The starting design is a nanobody that sits against a putative anti-sigma regulatory factor, a serine/threonine protein kinase from Catenulispora. Every structure and binding outcome here is a computational prediction, not a measurement.

Target sequence: MTQSVEAAPRHSRIRTQRGPSAVLTVPARKDYVVIIRSAVAQLAACAGFTTREISDLRLAVNEACALLVTGQQSTGVIECRADVGAALNDAPGDVLRVTLAAPTGAFDTPDTDGLGWTMMTALVDAVAWAQDGVTARVDLKVRRGVRTG

Starting nanobody: QVQLQESGGGLVQAGGSLRLSCAASGHGYVFYMTGWFRQAPGKEREFVGAISNNGRSISYADSVKDRFTISRDNAKNTVYLEMNNLKPEDTAVYYCAAFLNIFTDDVGPGAFQYWGQGTQVTVSS

The two are predicted to dock like this:
Amino acid sequence: MTQSVEAAPRHSRIRTQRGPSAVLTVPARKDYVVIIRSAVAQLAACAGFTTREISDLRLAVNEACALLVTGQQSTGVIECRADVGAALNDAPGDVLRVTLAAPTGAFDTPDTDGLGWTMMTALVDAVAWAQDGVTARVDLKVRRGVRTG
Amino acid sequence: QVQLQESGGGLVQAGGSLRLSCAASGHGYVFYMTGWFRQAPGKEREFVGAISNNGRSISYADSVKDRFTISRDNAKNTVYLEMNNLKPEDTAVYYCAAFLNIFTDDVGPGAFQYWGQGTQVTVSS
Repeated sequence: MTQSVEAAPRHSRIRTQRGPSAVLTVPARKDYVVIIRSAVAQLAACAGFTTREISDLRLAVNEACALLVTGQQSTGVIECRADVGAALNDAPGDVLRVTLAAPTGAFDTPDTDGLGWTMMTALVDAVAWAQDGVTARVDLKVRRGVRTG
Repeated sequence: QVQLQESGGGLVQAGGSLRLSCAASGHGYVFYMTGWFRQAPGKEREFVGAISNNGRSISYADSVKDRFTISRDNAKNTVYLEMNNLKPEDTAVYYCAAFLNIFTDDVGPGAFQYWGQGTQVTVSS
């Protein structure tokens, strides 16, 4: 009859396994960016990110998608992969990771002195860009916690 | 194709200062972290310091944190290492290195995928 005392361990194991995630694909056109923005924002809300973090995330995702869809005239999709998990190195709070990928558009490299790029880097904890001549990718990271705006 | 190019190395007397530059050229990447490693003759390559592309994450090796400063100029796509109060043990080839993976906080040499050719810094007694 000892199992009733340890019923809580299943919650511990669930808590340490993996966090919520989402994968979605939309046409690489500006009209569809709202679907990515909404899905990522909702994932962050379900994972307990603050209203300010979610607002900043929506703006950053909007700018990242804008970079990816520029020059996309006929075909292609944006693939969004988002997940929430524990921070590395025992840092407090969970981390939201977002990867957005589309066929290479008008940019080889975004203008990192431009307003769009500068705004993304101010709104989230990390941003990176890569493209290989075929696929362009933007990675975003947001830590759950208090940030000054 | 992306290249990292260091400049600013040279000979300096102990107690002196030097500023190294790392310019990224080519296309296709905006790295998350750019930083500096150094390798003295017969020694393993060691981490010196690194800075994120938004400047908010800066990390230094303990041996240099009071003397070296890393900064960046996004308009020039350049990262700087200002080295002050130089000592003979700072003599090494200094390498610029960078990586894209924003989902790690590890700044060990295994995290860095892109490397420059190196610039010699020699500190005389």

Numbering runs sequentially along each chain, with no antibody scheme applied. In CDR1, Gly28 and Val30 pair backbone to backbone with the target's Gln131 and Trp129, while Tyr29 and Tyr32 rest on its Ala130 and Ala126. In CDR2, Asn53, Asn54 and Arg56 hydrogen-bond to the target's backbone at Val127, Thr121 and Val124, respectively. In CDR3, Ile102 and Phe103 lie across the target's strands, and Asp105 forms salt bridges with its Lys141 and Arg143.

Mutations are always in the nanobody, and each design is built from and compared with the incumbent, the best design so far.

## Design 1: position 29

With phenylalanine in place of Tyr29 in CDR1, predicted affinity falls sharply. Tyrosine lies against the target's Ala130, whereas the variant finds no reliable pose. Only a hydroxyl is removed, so that polar group may matter, though it has no evident partner on the target.

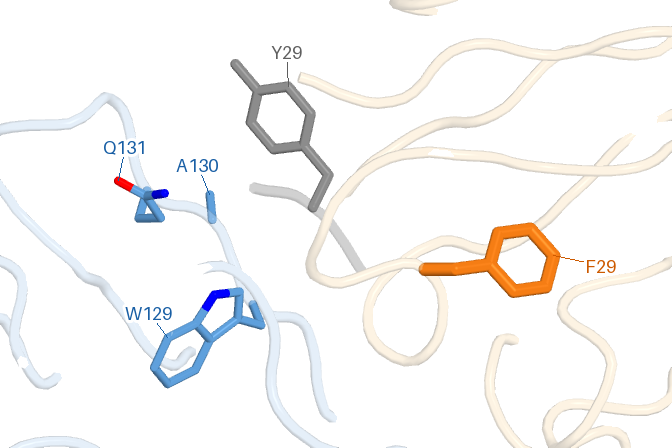
Phenylalanine in place of Tyr29, overlaid on the earlier pose near the target's Trp129, Ala130 and Gln131, with the old side chain gray, the new one orange and target residues blue. These views use one predicted model apiece and draw its polar contacts as dashes; the text goes by what most predictions agree on, which may be fewer bonds.

## Design 2: position 32

Arginine in place of Tyr32, also in CDR1, brings a steep fall in predicted affinity. The ring's contact with the target's Ala126 gives way to an uncertain pose. A flexible, charged chain is probably a poor cover for this small nonpolar residue.

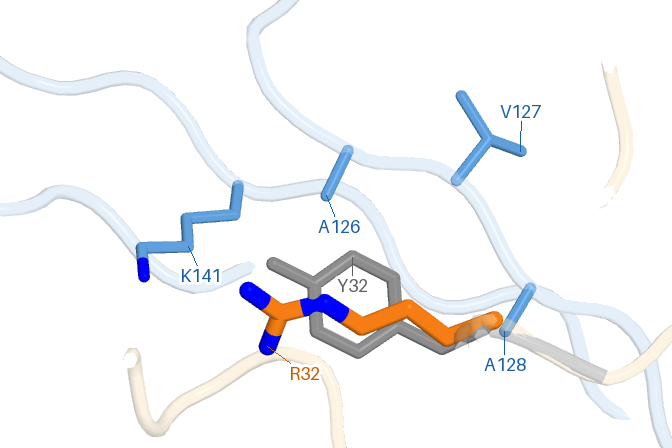
Arginine in place of Tyr32, with the target's Ala126, Val127, Ala128 and Lys141.

## Design 3: positions 56 and 102

This design has glycine in place of Arg56 and proline in place of Ile102, and predicted affinity falls a long way. In the incumbent, Arg56 bonds to the backbone of the target's Val124, while Ile102 covers its Ala126, Ala128 and Asp139 to Lys141. No dependable pose remains. Glycine removes a side chain and proline constrains the CDR3 backbone, so either could be responsible.

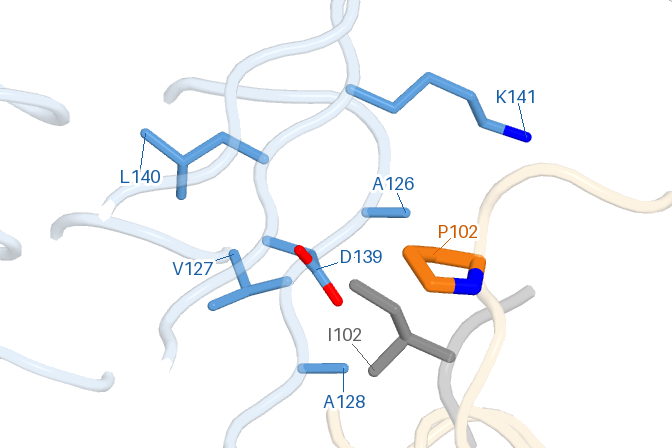
Proline in place of Ile102, with the target's Ala126 to Ala128 and Asp139 to Lys141.

## Design 4: positions 32 and 103

Predicted affinity falls sharply with phenylalanine in place of Tyr32 and serine in place of Phe103. The original rings meet the target's Ala126 and its Arg97, Asp139 and Lys141, respectively, and the variant cannot be placed with confidence. Serine gives up a broad packing surface, but the missing hydroxyl at position 32 may also count.

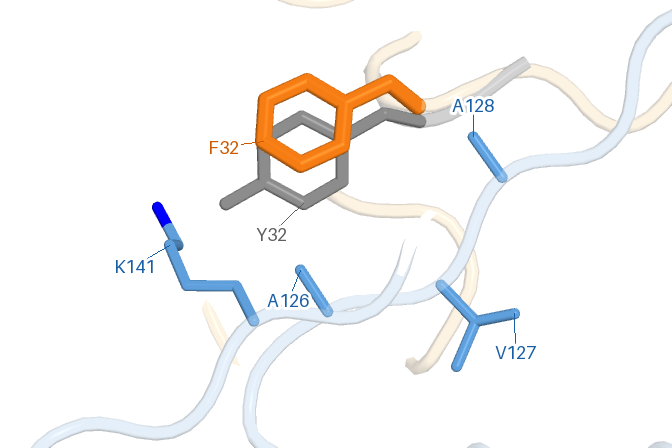
Phenylalanine in place of Tyr32, overlaid on the earlier pose beside the target's Ala126 to Ala128 and Lys141.

## Design 5: positions 102 and 105

Threonine in place of Ile102, together with asparagine in place of Asp105, causes a large fall in predicted affinity. The pose becomes unreliable. Threonine brings a hydroxyl to a spot where isoleucine covers the target's alanines, and asparagine lacks the charge that pairs with its Lys141 and Arg143. The two effects cannot be separated.

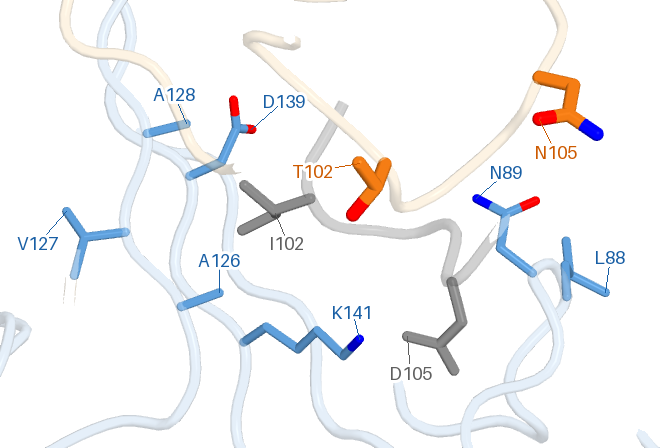
Threonine in place of Ile102 and asparagine in place of Asp105, with target residues including Ala126, Ala128, Asp139 and Lys141.

## Design 6: position 111

With valine in place of Ala111 in CDR3, predicted affinity rises, and this design becomes the incumbent. Neither residue touches the target consistently, so contacts do not explain the gain. The branched side chain might help steady the loop.

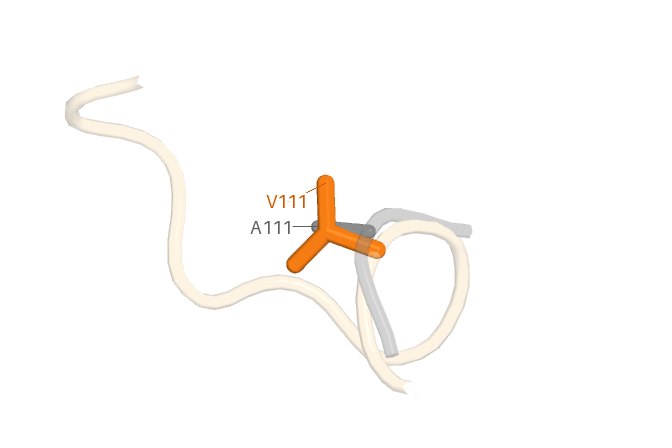
Valine in place of Ala111, with no target residue near enough to be shown.

## Design 7: positions 55 and 56

CDR2 takes alanine in place of Gly55 and lysine in place of Arg56, and predicted affinity rises. Both mutations are carried forward. In the Val111 design, Arg56 bonds to the backbone of the target's Thr121 and Val124 and lies near the similarly charged Arg147. Lysine keeps the Val124 bond, trades Thr121 for Ala122 and also rests against Ala122. Elsewhere, the nanobody's Gly28 backbone gains a hydrogen bond to the target's Asp108.

Lysine is still positive, but it may fit this helix end better and sit clear of Arg147. Position 55 makes no lasting contact in either form, yet alanine could stiffen the loop, so credit cannot be assigned.

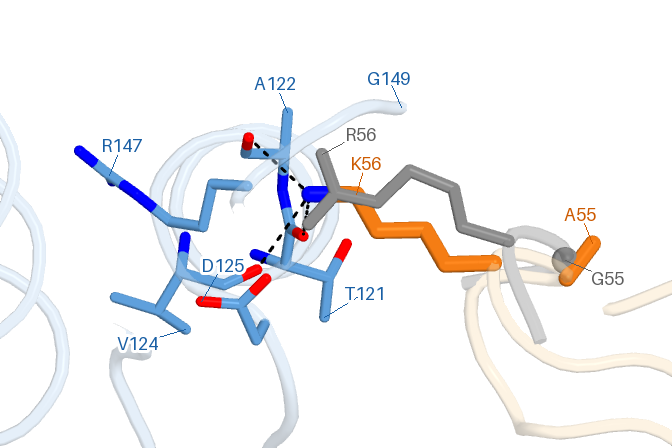
Lysine in place of Arg56 and alanine in place of Gly55, with target residues including Thr121, Ala122, Val124 and Arg147.

## Design 8: position 32

Asparagine in place of Tyr32 makes predicted affinity fall steeply. Packing on the target's Ala126 is reduced to a glancing touch on Ala128. The nanobody's Leu100 gains contact with Ala130, but its His27 and Gly28 lose their hold on Asp108. Taken with the arginine result, this suggests that the position needs the flat bulk of a ring.

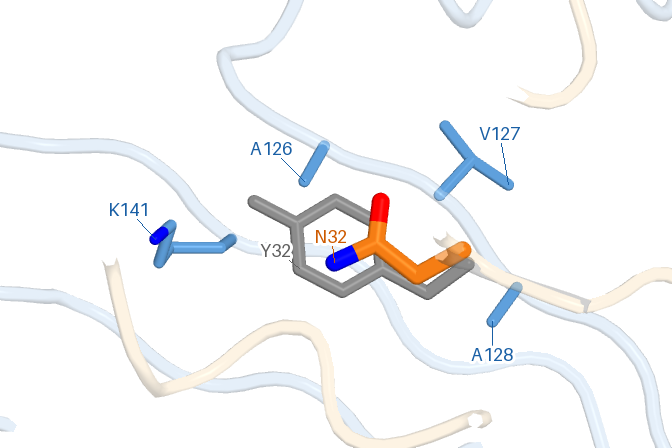
Asparagine in place of Tyr32, with the target's Ala126 to Ala128 and Lys141.

## Design 9: position 103

Predicted affinity holds about level with tryptophan in place of Phe103, and the incumbent stays. The larger ring keeps the contacts with the target's Arg97, Asp139 and Lys141 and reaches Leu140 as well. There appears to be room for extra aromatic surface, but little reward.

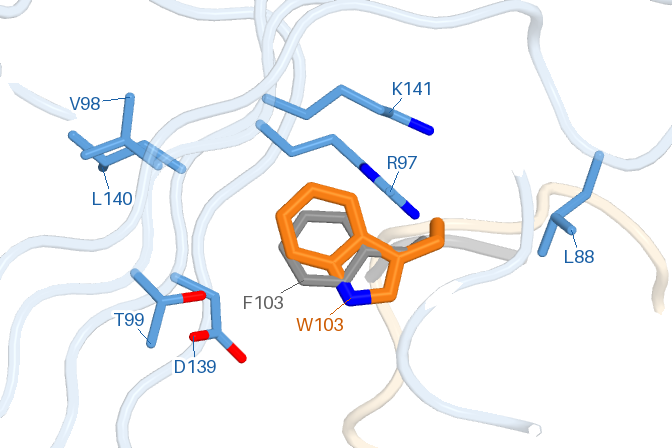
Tryptophan in place of Phe103, with target residues including Arg97 and Asp139 to Lys141.

## Design 10: position 102

Valine in place of Ile102 gives a rise in predicted affinity and joins the incumbent. Both residues cover the target's Ala126 to Ala128 and Asp139, and both bond through their backbone to Lys141. Valine no longer presses on Leu140 and Lys141. Since less contact accompanies a better result, the shorter side chain may fit more comfortably while staying branched and nonpolar.

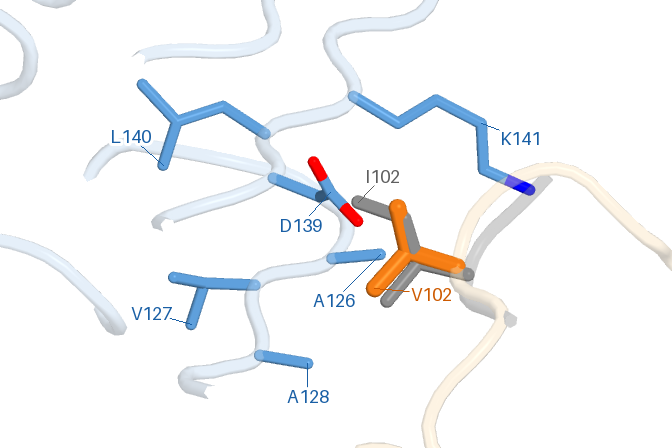
Valine in place of Ile102, with the target's Ala126 to Ala128 and Asp139 to Lys141.

## Design 11: position 28

With threonine in place of Gly28 in CDR1, predicted affinity falls heavily. The backbone hydrogen bonds to the target's Thr109 and Gln131 survive, and threonine adds packing against Gln131, so the contacts do not account for the loss. Possibly the loop needs a backbone shape that glycine adopts easily and a branched residue resists.

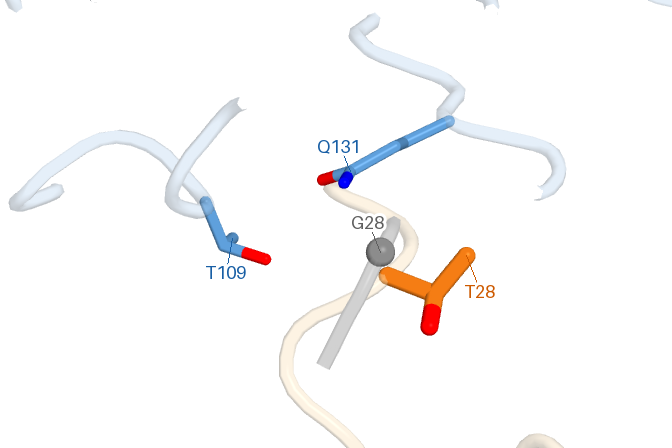
Threonine in place of Gly28, with the target's Thr109 and Gln131.

## Design 12: position 29

Histidine in place of Tyr29 leaves predicted affinity about the same and is not kept. It rests on the target's Ala130 as tyrosine does and adds a hydrogen bond to the Gln131 backbone. Histidine and tyrosine both have a polar group that phenylalanine lacks, which may be what this site prefers in a ring.

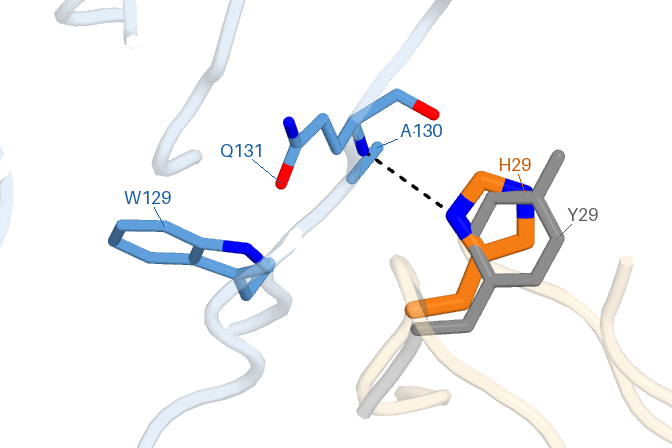
Histidine in place of Tyr29, with the target's Trp129, Ala130 and Gln131.

## Design 13: position 26

Predicted affinity is essentially unchanged by serine in place of Gly26, so the incumbent stands. Glycine has no consistent contact, and serine only grazes the target's Thr109. This part of CDR1 seems too peripheral for a small side chain to matter.

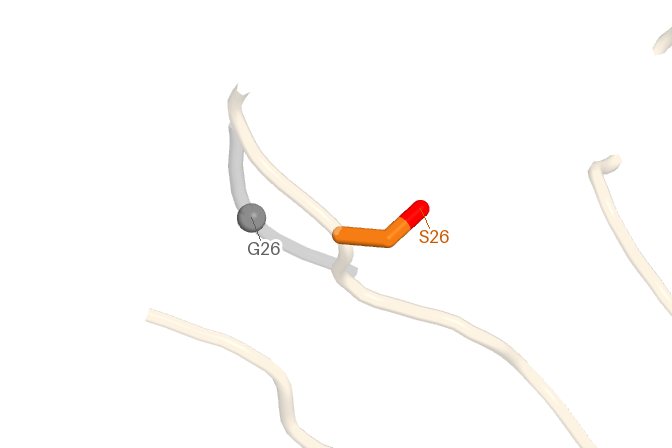
Serine in place of Gly26, with the earlier nanobody overlaid on the new pose and no target residue near enough to be shown.

## Design 14: position 30

With isoleucine in place of Val30, predicted affinity stays about level, and valine is retained. Both pair with the backbone of the target's Trp129 and nestle against Thr112, Trp117 and Trp129. Isoleucine also reaches Thr109 and Pro110, but valine apparently fills enough of this largely nonpolar site already.

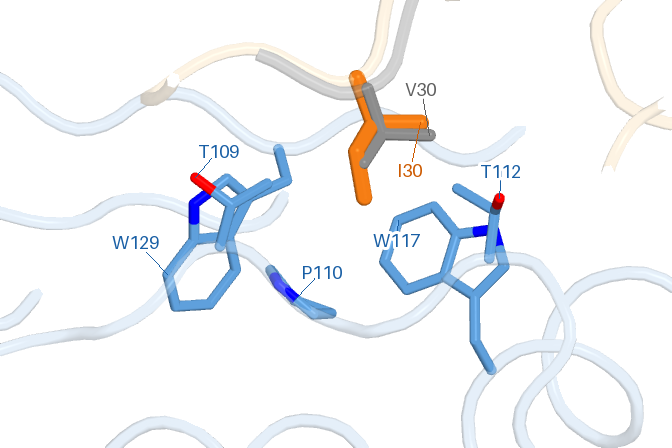
Isoleucine in place of Val30, with the target's Thr109, Pro110, Thr112, Trp117 and Trp129.

## Design 15: positions 56 and 103

Combining phenylalanine in place of Lys56 with leucine in place of Phe103 makes predicted affinity fall sharply. No trustworthy pose emerges. Phenylalanine cannot reproduce lysine's hydrogen bonds to the target's Ala122 and Val124, and leucine offers no flat ring to Arg97, Asp139 and Lys141. Either loss could be decisive.

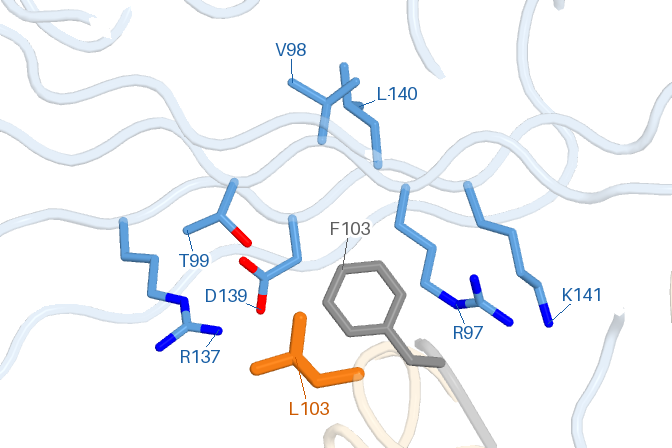
Leucine in place of Phe103, overlaid on the earlier pose with target residues including Arg97, Asp139 and Lys141.

## Design 16: position 56

Glycine in place of Lys56 produces a clear fall in predicted affinity. The contacts with the target's Ala122 and Val124 vanish, and the nanobody's Asn54 loses its hydrogen bonds to the backbone of Val124 and Asp125. Lysine thus seems to help seat its CDR2 neighbor too. The fall is milder than in design 3, hinting that proline contributed there, although the backgrounds differ.

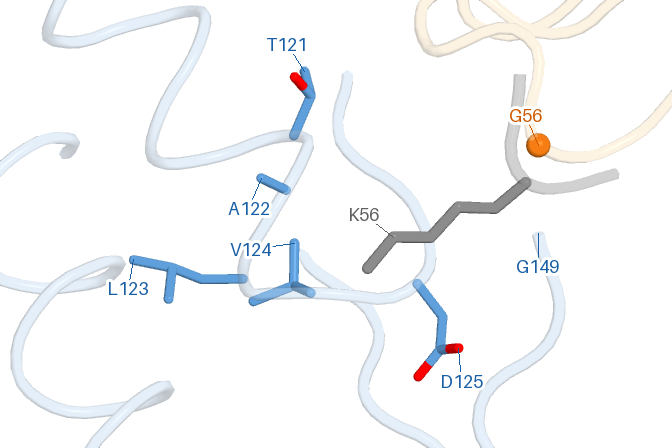
Glycine in place of Lys56, with target residues including Ala122, Val124 and Asp125.

## Design 17: position 29

Phenylalanine in place of Tyr29, now on the current incumbent, again makes predicted affinity fall steeply. Where tyrosine sits on the target's Ala130, the variant has no credible pose. Gains elsewhere do not seem to relieve the preference for a polar ring.

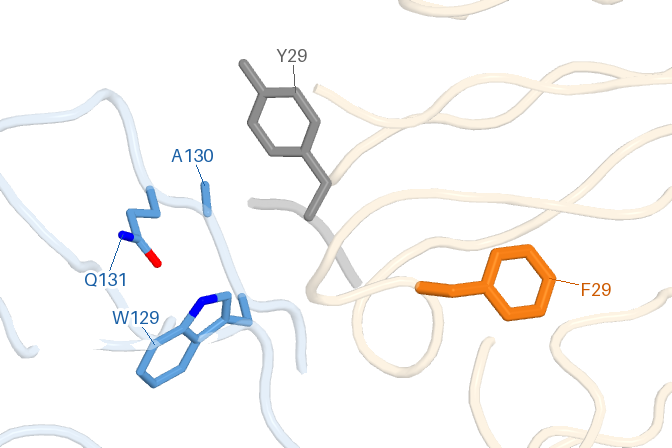
Phenylalanine in place of Tyr29, overlaid on the incumbent's pose beside the target's Trp129, Ala130 and Gln131.

## The final design

Design 10 is the best overall, with alanine in place of Gly55, lysine in place of Arg56, valine in place of Ile102 and valine in place of Ala111. Its predicted affinity is far above that of the starting design, and its interface is modelled with confidence.

Final nanobody: QVQLQESGGGLVQAGGSLRLSCAASGHGYVFYMTGWFRQAPGKEREFVGAISNNAKSISYADSVKDRFTISRDNAKNTVYLEMNNLKPEDTAVYYCAAFLNVFTDDVGPGVFQYWGQGTQVTVSS

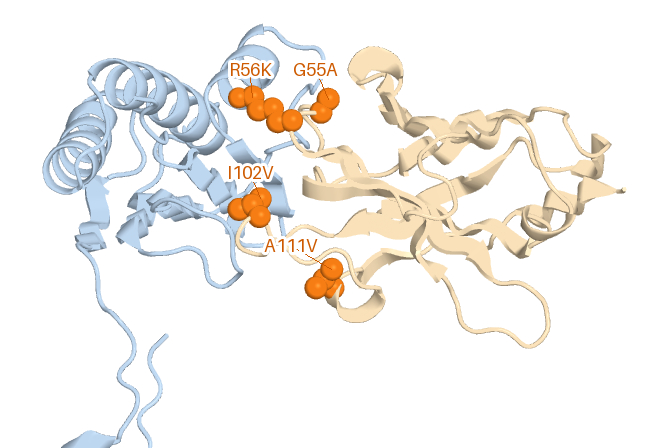
The whole final complex, with the target pale blue, the nanobody pale orange and the side chains that differ from the start as orange spheres.

## What the target wants

Along the target's strand from Ala126 to Gln131, the predictions favor backbone pairing with CDR1. That goes with glycine at nanobody position 28, a polar ring such as tyrosine or histidine at 29, valine or isoleucine at 30 against the target's tryptophans, and tyrosine at 32.

Around the target's Thr121 to Val127, they favor CDR2 side chains that hydrogen-bond to the backbone: Asn53, Asn54 and Lys56, accompanied by Ala55. In CDR3, they favor compact, nonpolar valine at 102 and phenylalanine or tryptophan at 103, with Val111 away from the interface. Asp105 complements the target's Lys141 and Arg143, though it is never mutated alone.

The mutations to avoid, by these predictions, are threonine at 28, phenylalanine at 29, arginine or asparagine at 32 and glycine at 56. Proline or threonine at 102 and nonaromatic residues at 103 are suspect, but appear only in double mutants. Added contact alone brings no predicted gain at 28, 29, 30 or 103, so fit appears to count for more than bulk.